Student: The target is a MmcQ/YjbR family DNA-binding protein from Pseudonocardiaceae: MSSAEEGGASVDARLMDLMDRGYKFLHPRDGEGRVVAVVGIRAHGSVIDVLRLDAEDDVVAFRVPGDESNVLEPRKMLWRCRGEAHEVLDELLSLADDYLNADGTPVKGCWVPGEGGRAKWLAPAR

The starting design is a 93-residue minibinder: SDEKLRKKMRELKELVKNESPEVVKFLEKALRAENDEDFEEALQELMRELEKFLEQNLSKEIRKLVEIVMFLAFIFIRRRRRRRRRRRRRRRQ

Here is the predicted structure of the unmutated complex.
């Protein structure tokens, strides 16, 4: 990869910005134990924002309602962006935060796939 | 092309040298690799150890750098696999 991508706002710098916003990162593995994607998740307000990076040119991000039972296979998307890493991360960082749902209750977190097929609870971003 | 990854790995090594001898061991192994195949294998091992390390109560600074190393290692491995697939297609017959 050329240094031009490193000379602009780099993908790792954008990932640091996401971490500062409270994103938690998962590294799903295949049956051979190899990491196949980088997944970032942030529950805030009435929504859950999800980033999935399968490759630097195969990235998707989306926002789902906070009551979604499986954020990796959502039934409803409120927003979606797909493309190369720098494009999707810039769009995600530009997305306005949701503060509260319509009834004034904050999202309390979500269940995500953990290691070994076990579910793990992710608390909302501060 | 992998120079940023190696730089971040060296930074992580210094940051955790008194925290985790195991993480340092895997970082040093990867940094000493003499070719891309050995480097990729060492990165796979490093990523497993870093995943275990992330389960500990780490400082914010350490956690961030670990996640960046994980990401850059993943990208390196992904780029290598894609290059191998393209070479197989083009070298056919």

Where do they meet?

Tutor: Mainly along the binder's fourth helix, which covers a hydrophobic target patch including Leu15, Met19, Val35, Val38 and Leu53. Around it lie the target's His27, Arg29 and several acidic residues. All structures and binding effects here are computed, not measured.

Student: Would a K60H/I75V mutant lose grip on the target?

Tutor: No, its predicted grip tightens. On helix 4, His60 hydrogen-bonds to target Asp20, whereas lysine has no steady partner. Val75 touches target Glu56 as isoleucine does. The new bond may help, but neither mutation is isolated. This becomes the parent.

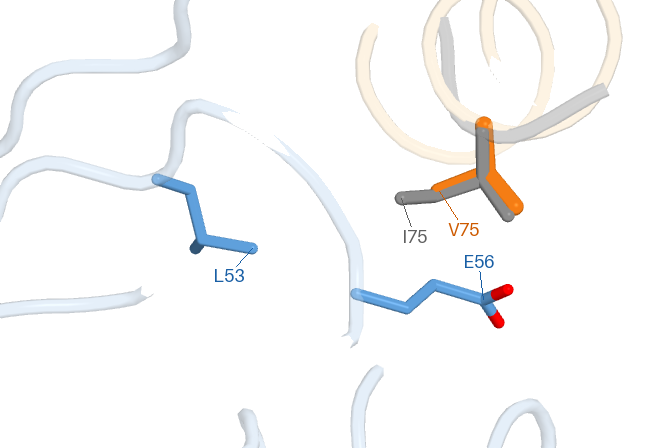
I75V near target Leu53 and Glu56, with the old side chain gray, the new orange and target residues blue. These views use one predicted model apiece and draw its polar contacts as dashes; only those that persist from model to model count as bonds in the text.

Student: True or false: E51D/F71Y would cost some binding.

Tutor: False; it gains predicted binding and becomes the parent. Asp51, on helix 3, keeps the salt bridge to target Arg29 and adds a hydrogen bond to target His27. Tyr71, like phenylalanine, rests on target Val11, Leu15 and Leu53. Either mutation could contribute.

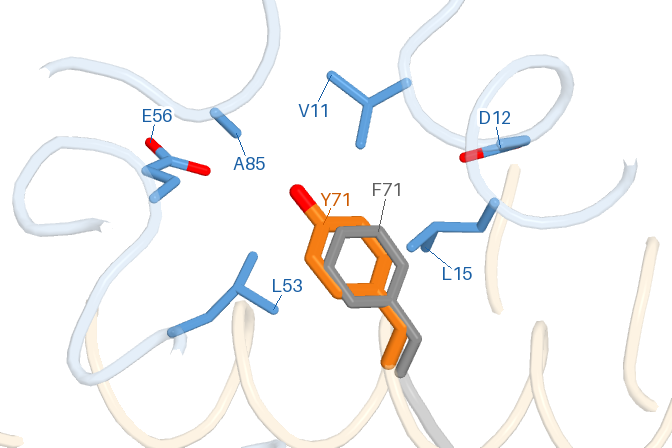
F71Y among target Val11, Leu15 and Leu53.

Student: What's M47Y/E67K likely to do to binding?

Tutor: Diminish it greatly, the predictions say. Tyr47 gains a hydrogen bond to target His27, but binder positions 51 and 67 lose theirs, and Met47's backbone bond to target Arg29 goes. Tyrosine may be a poor substitute for those acidic partners.

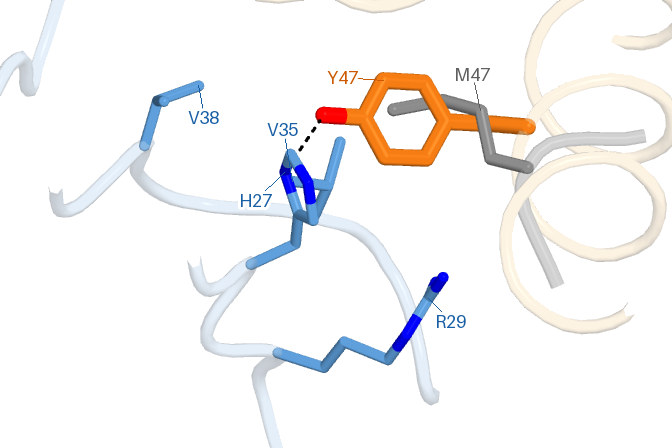
M47Y near target His27, Arg29 and Val35.

Student: Would H60K/V75I loosen the grip?

Tutor: No, the modelled grip stays about the same, so the parent stands. The bond to target Asp20 goes, while contact with target Glu56 remains. This undoes the earlier pair, so its benefit seems to depend on context.

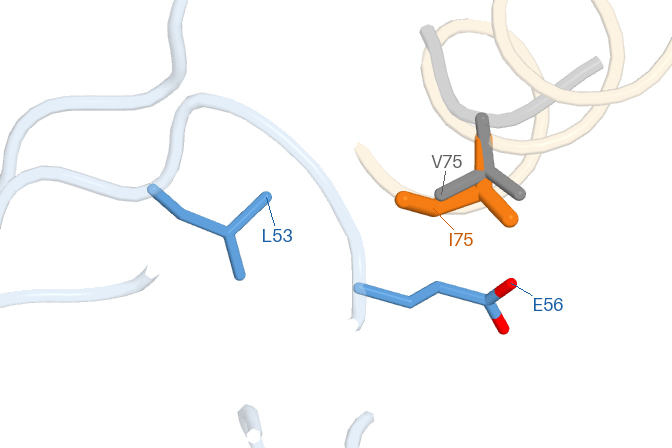
V75I beside target Leu53 and Glu56.

Student: True or false: M70F/R78K would cost binding.

Tutor: False; predicted binding improves, and this is the new parent. Phe70 keeps methionine's contact with target His27 and also reaches target Val35. Lys78 loses arginine's hydrogen bonds to the backbone of target Val36 and Asp54. Perhaps the broader ring outweighs that loss, though the effects aren't separated.

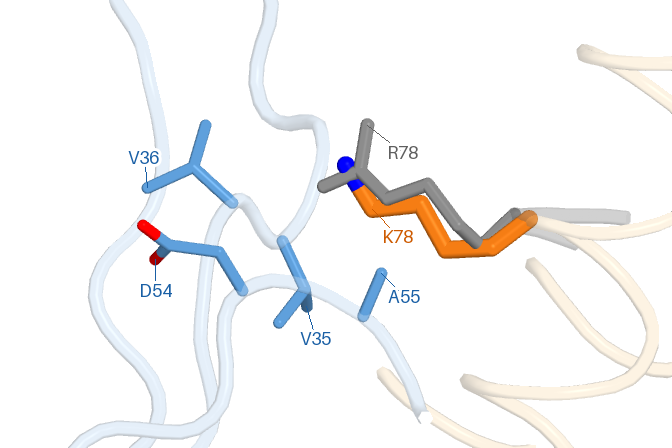
R78K near target Val36, Asp54 and Ala55.

Student: What's D51K/E67D likely to do?

Tutor: Sharply diminish predicted binding. Lys51 finds a salt bridge with target Glu115 but puts positive charge beside target Arg29. Neither it nor the shorter Asp67 hydrogen-bonds to target His27. Repulsion and lost bonds probably both matter.

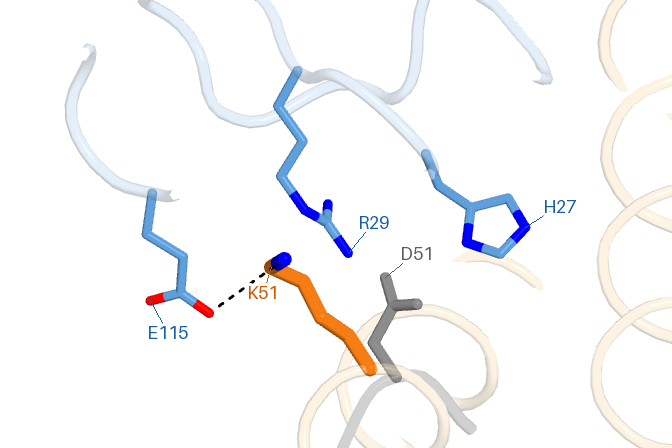
D51K near target His27, Arg29 and Glu115.

Student: Would D51E/F74R lose grip?

Tutor: Yes, the predicted grip loosens greatly, and the binder sits differently. Glu51 still bonds to target His27 and Arg29. Phe74's packing on the target's Val35 to Val38 stretch is gone, and Arg74 pairs with target Asp12 and Glu56 instead. A charge probably suits that hydrophobic seat poorly.

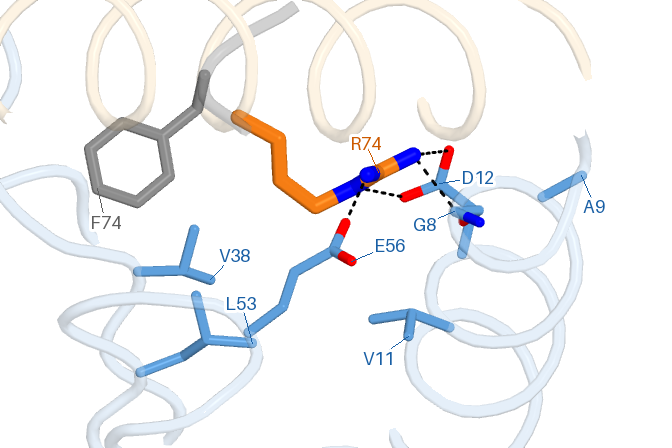
F74R with target Asp12, Val38 and Glu56.

Student: True or false: K4L/R48H would cost binding.

Tutor: False; predicted binding is retained, and the parent stays. Leu4, on helix 1, gives up a salt bridge to target Asp12, while His48 eases the charge conflict with target Arg29. These effects may be small or may cancel.

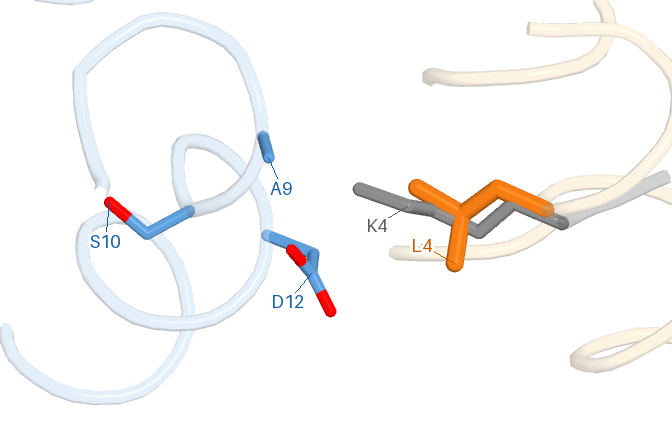
K4L near target Ser10 and Asp12.

Student: What's H60K/Y71I likely to do?

Tutor: Likely nothing, by prediction. Lys60 loses the bond to target Asp20. Ile71 keeps target Leu15 and trades target Val11 and Leu53 for Phe25 and Val38, suggesting this patch accepts a hydrophobic side chain without a ring.

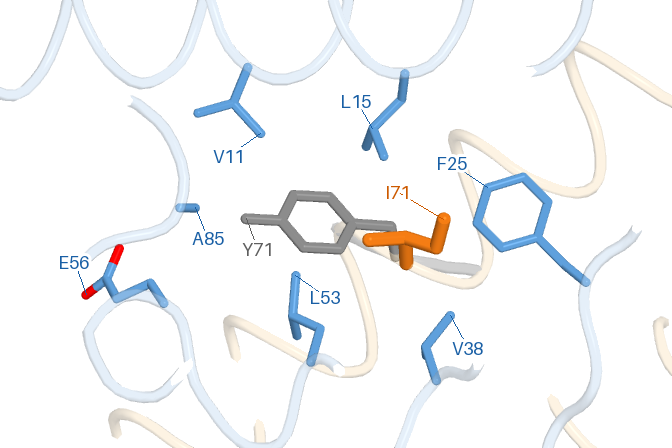
Y71I among target Leu15, Phe25, Val38 and Leu53.

Student: Would R48W/F70S loosen the grip?

Tutor: Yes, the computed grip loosens. Trp48 lies against target Arg29 without arginine's repulsion, but little Ser70 touches target His27 without reaching Val35. Reduced packing is a plausible cause, though tryptophan may share the blame.

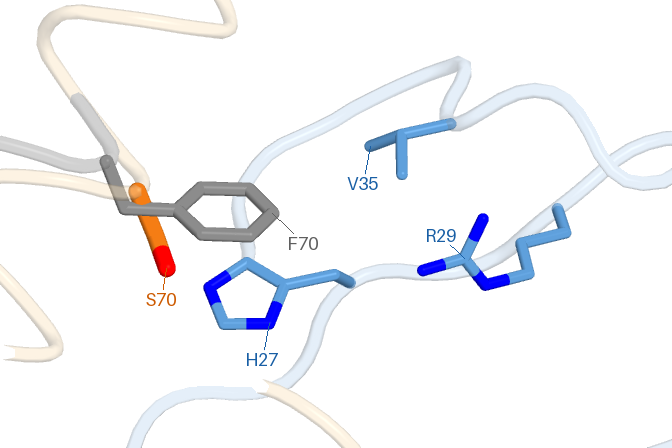
F70S near target His27 and Val35.

Student: True or false: R48D/F70M would cost binding.

Tutor: False; predicted binding holds about level. Met70 loses target Val35, but Asp48 turns repulsion from target Arg29 into a salt bridge, and binder Lys78 bonds to target Asp54's backbone. These may compensate. The parent is unchanged.

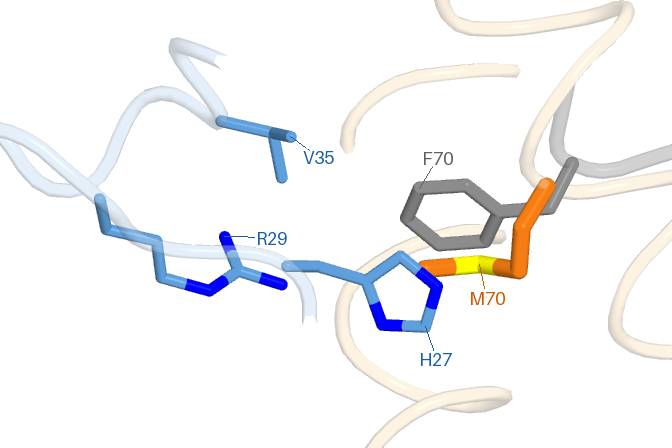
F70M near target His27, Arg29 and Val35.

Student: What's E67K/I68V likely to do?

Tutor: Diminish predicted binding. Lys67 bonds to target Phe25's backbone in place of target His27, and the smaller Val68 loses target Leu15 and Met19. Again, weaker modelled binding accompanies the loss of binder Glu67, though it never changes alone.

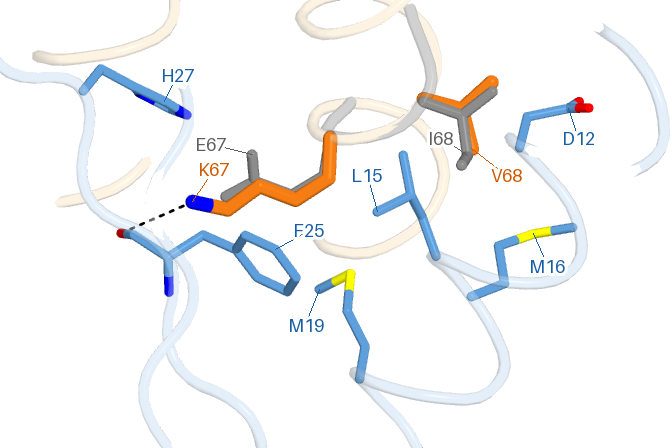
E67K/I68V with target Leu15, Met19, Phe25 and His27.

Student: Would R48G/K78P lose grip?

Tutor: No, the expected grip is much the same. Gly48 removes the charge beside target Arg29, and Pro78 replaces a lysine that only grazes the target. Binder Met47 and Arg82 lose contacts too. Glycine and proline both tend to destabilize helices, and the contacts don't readily explain this tolerance.

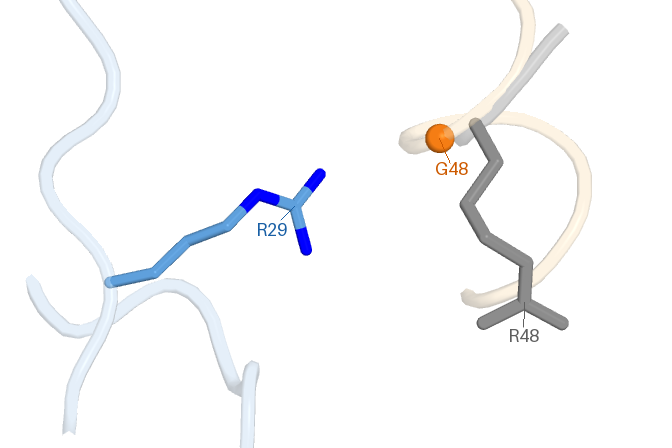
R48G beside target Arg29.

Student: True or false: K64Q/Y71P would cost binding.

Tutor: True, and the predicted loss is large. Gln64 reduces a salt bridge with target Asp20 to a hydrogen bond, and Pro71 loses target Val11 and Leu53. Binder His60 and Glu67 also lose their hydrogen bonds, so proline may be distorting the helix at the heart of the interface.

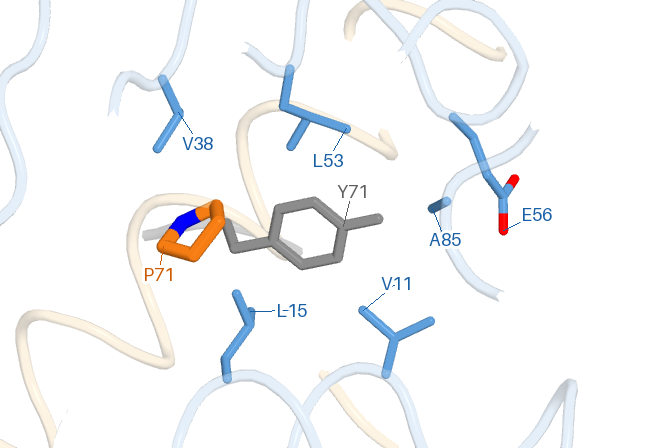
Y71P among target Val11, Leu15, Val38 and Leu53.

Student: What's R79K/R82L likely to do?

Tutor: Likely nothing to predicted binding. Lys79 preserves the salt bridge to target Glu56, while Leu82 gives up the one to target Asp57. That outer bridge seems dispensable.

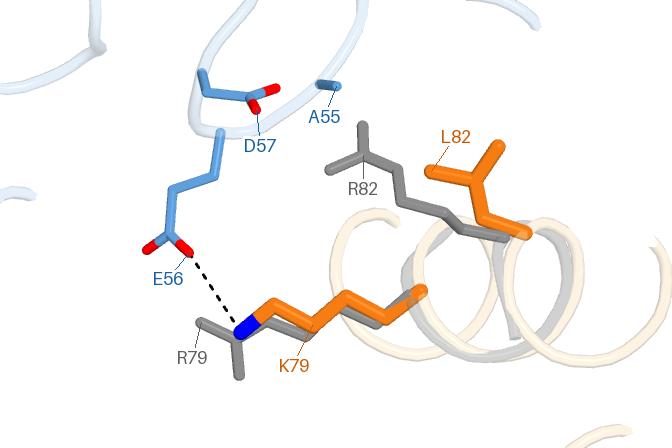
R79K/R82L near target Glu56 and Asp57.

Student: Would K8R/I68E loosen the grip?

Tutor: No, the modelled grip is about unchanged. Binder position 8 contributes little contact either way. Glu68 loses target Leu15 and Met19 and sits near the like-charged target Asp12. New contacts, such as binder Arg63 against target Met19, might offset that.

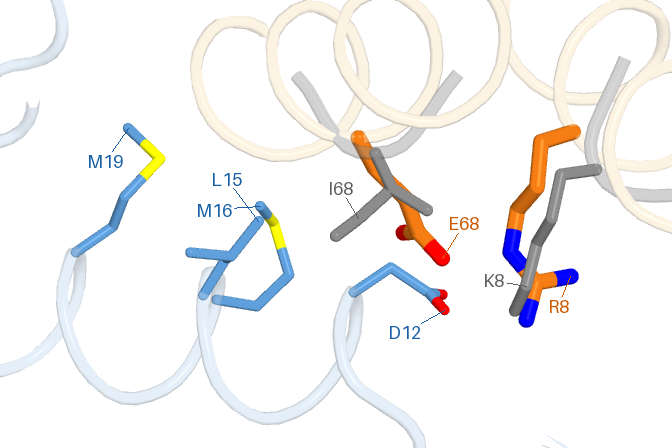
K8R/I68E with target Asp12, Leu15, Met16 and Met19.

Student: True or false: F70L/K78R would cost binding.

Tutor: True, predicted binding falls. Arg78 regains its backbone bonds to target Val36 and Asp54, while Leu70 keeps target His27 but loses Val35. The ring's packing may be worth more than those bonds, though the pairing leaves that uncertain.

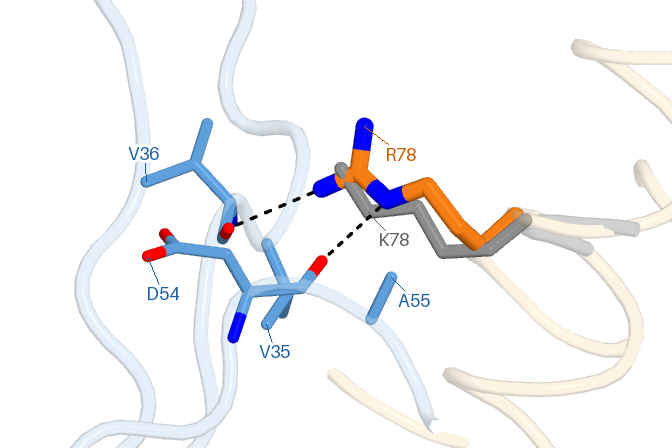
K78R near target Val36 and Asp54.

Student: Which design comes out best?

Tutor: The parent carrying E51D/K60H/M70F/F71Y/I75V/R78K. It is predicted to bind far better than the start, with a confidently modelled interface. Its sequence is: SDEKLRKKMRELKELVKNESPEVVKFLEKALRAENDEDFEEALQELMRELDKFLEQNLSHEIRKLVEIVFYLAFVFIKRRRRRRRRRRRRRRQ

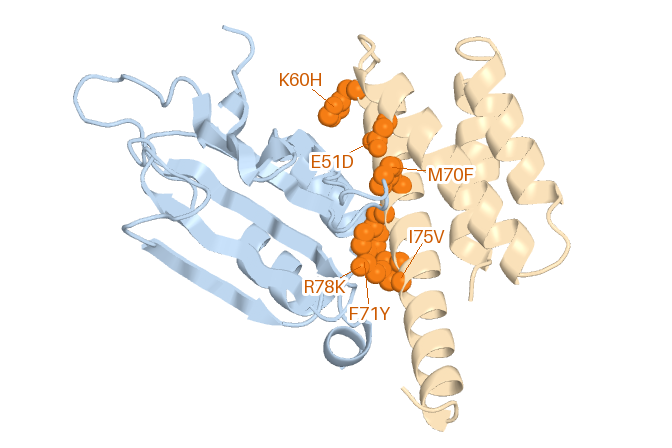
The final complex, with the target pale blue, the binder pale orange and side chains that differ from the start as orange spheres.

Student: So what does this target want from a binder?

Tutor: Since the mutations come in pairs, individual roles are inferred. The predictions favor a hydrophobic face on helix 4: Phe74 against target Val35 to Val38, Phe70 across target His27 and Val35, and an aromatic residue or isoleucine at 71 over target Leu15. Methionine also serves at 70, at least alongside binder Asp48.

Beside that face, they favor acids: Asp51 for target His27 and Arg29, and Glu67, long enough to reach target His27. The binder's Lys64 and a positive residue at 79 complement target Asp20 and Glu56, while binder positions 4, 48, 60, 68, 78 and 82 each tolerate some change.

The things to avoid, as predicted, are lysine at 51, lysine or aspartate at 67, serine or leucine at 70, proline at 71 and arginine at 74.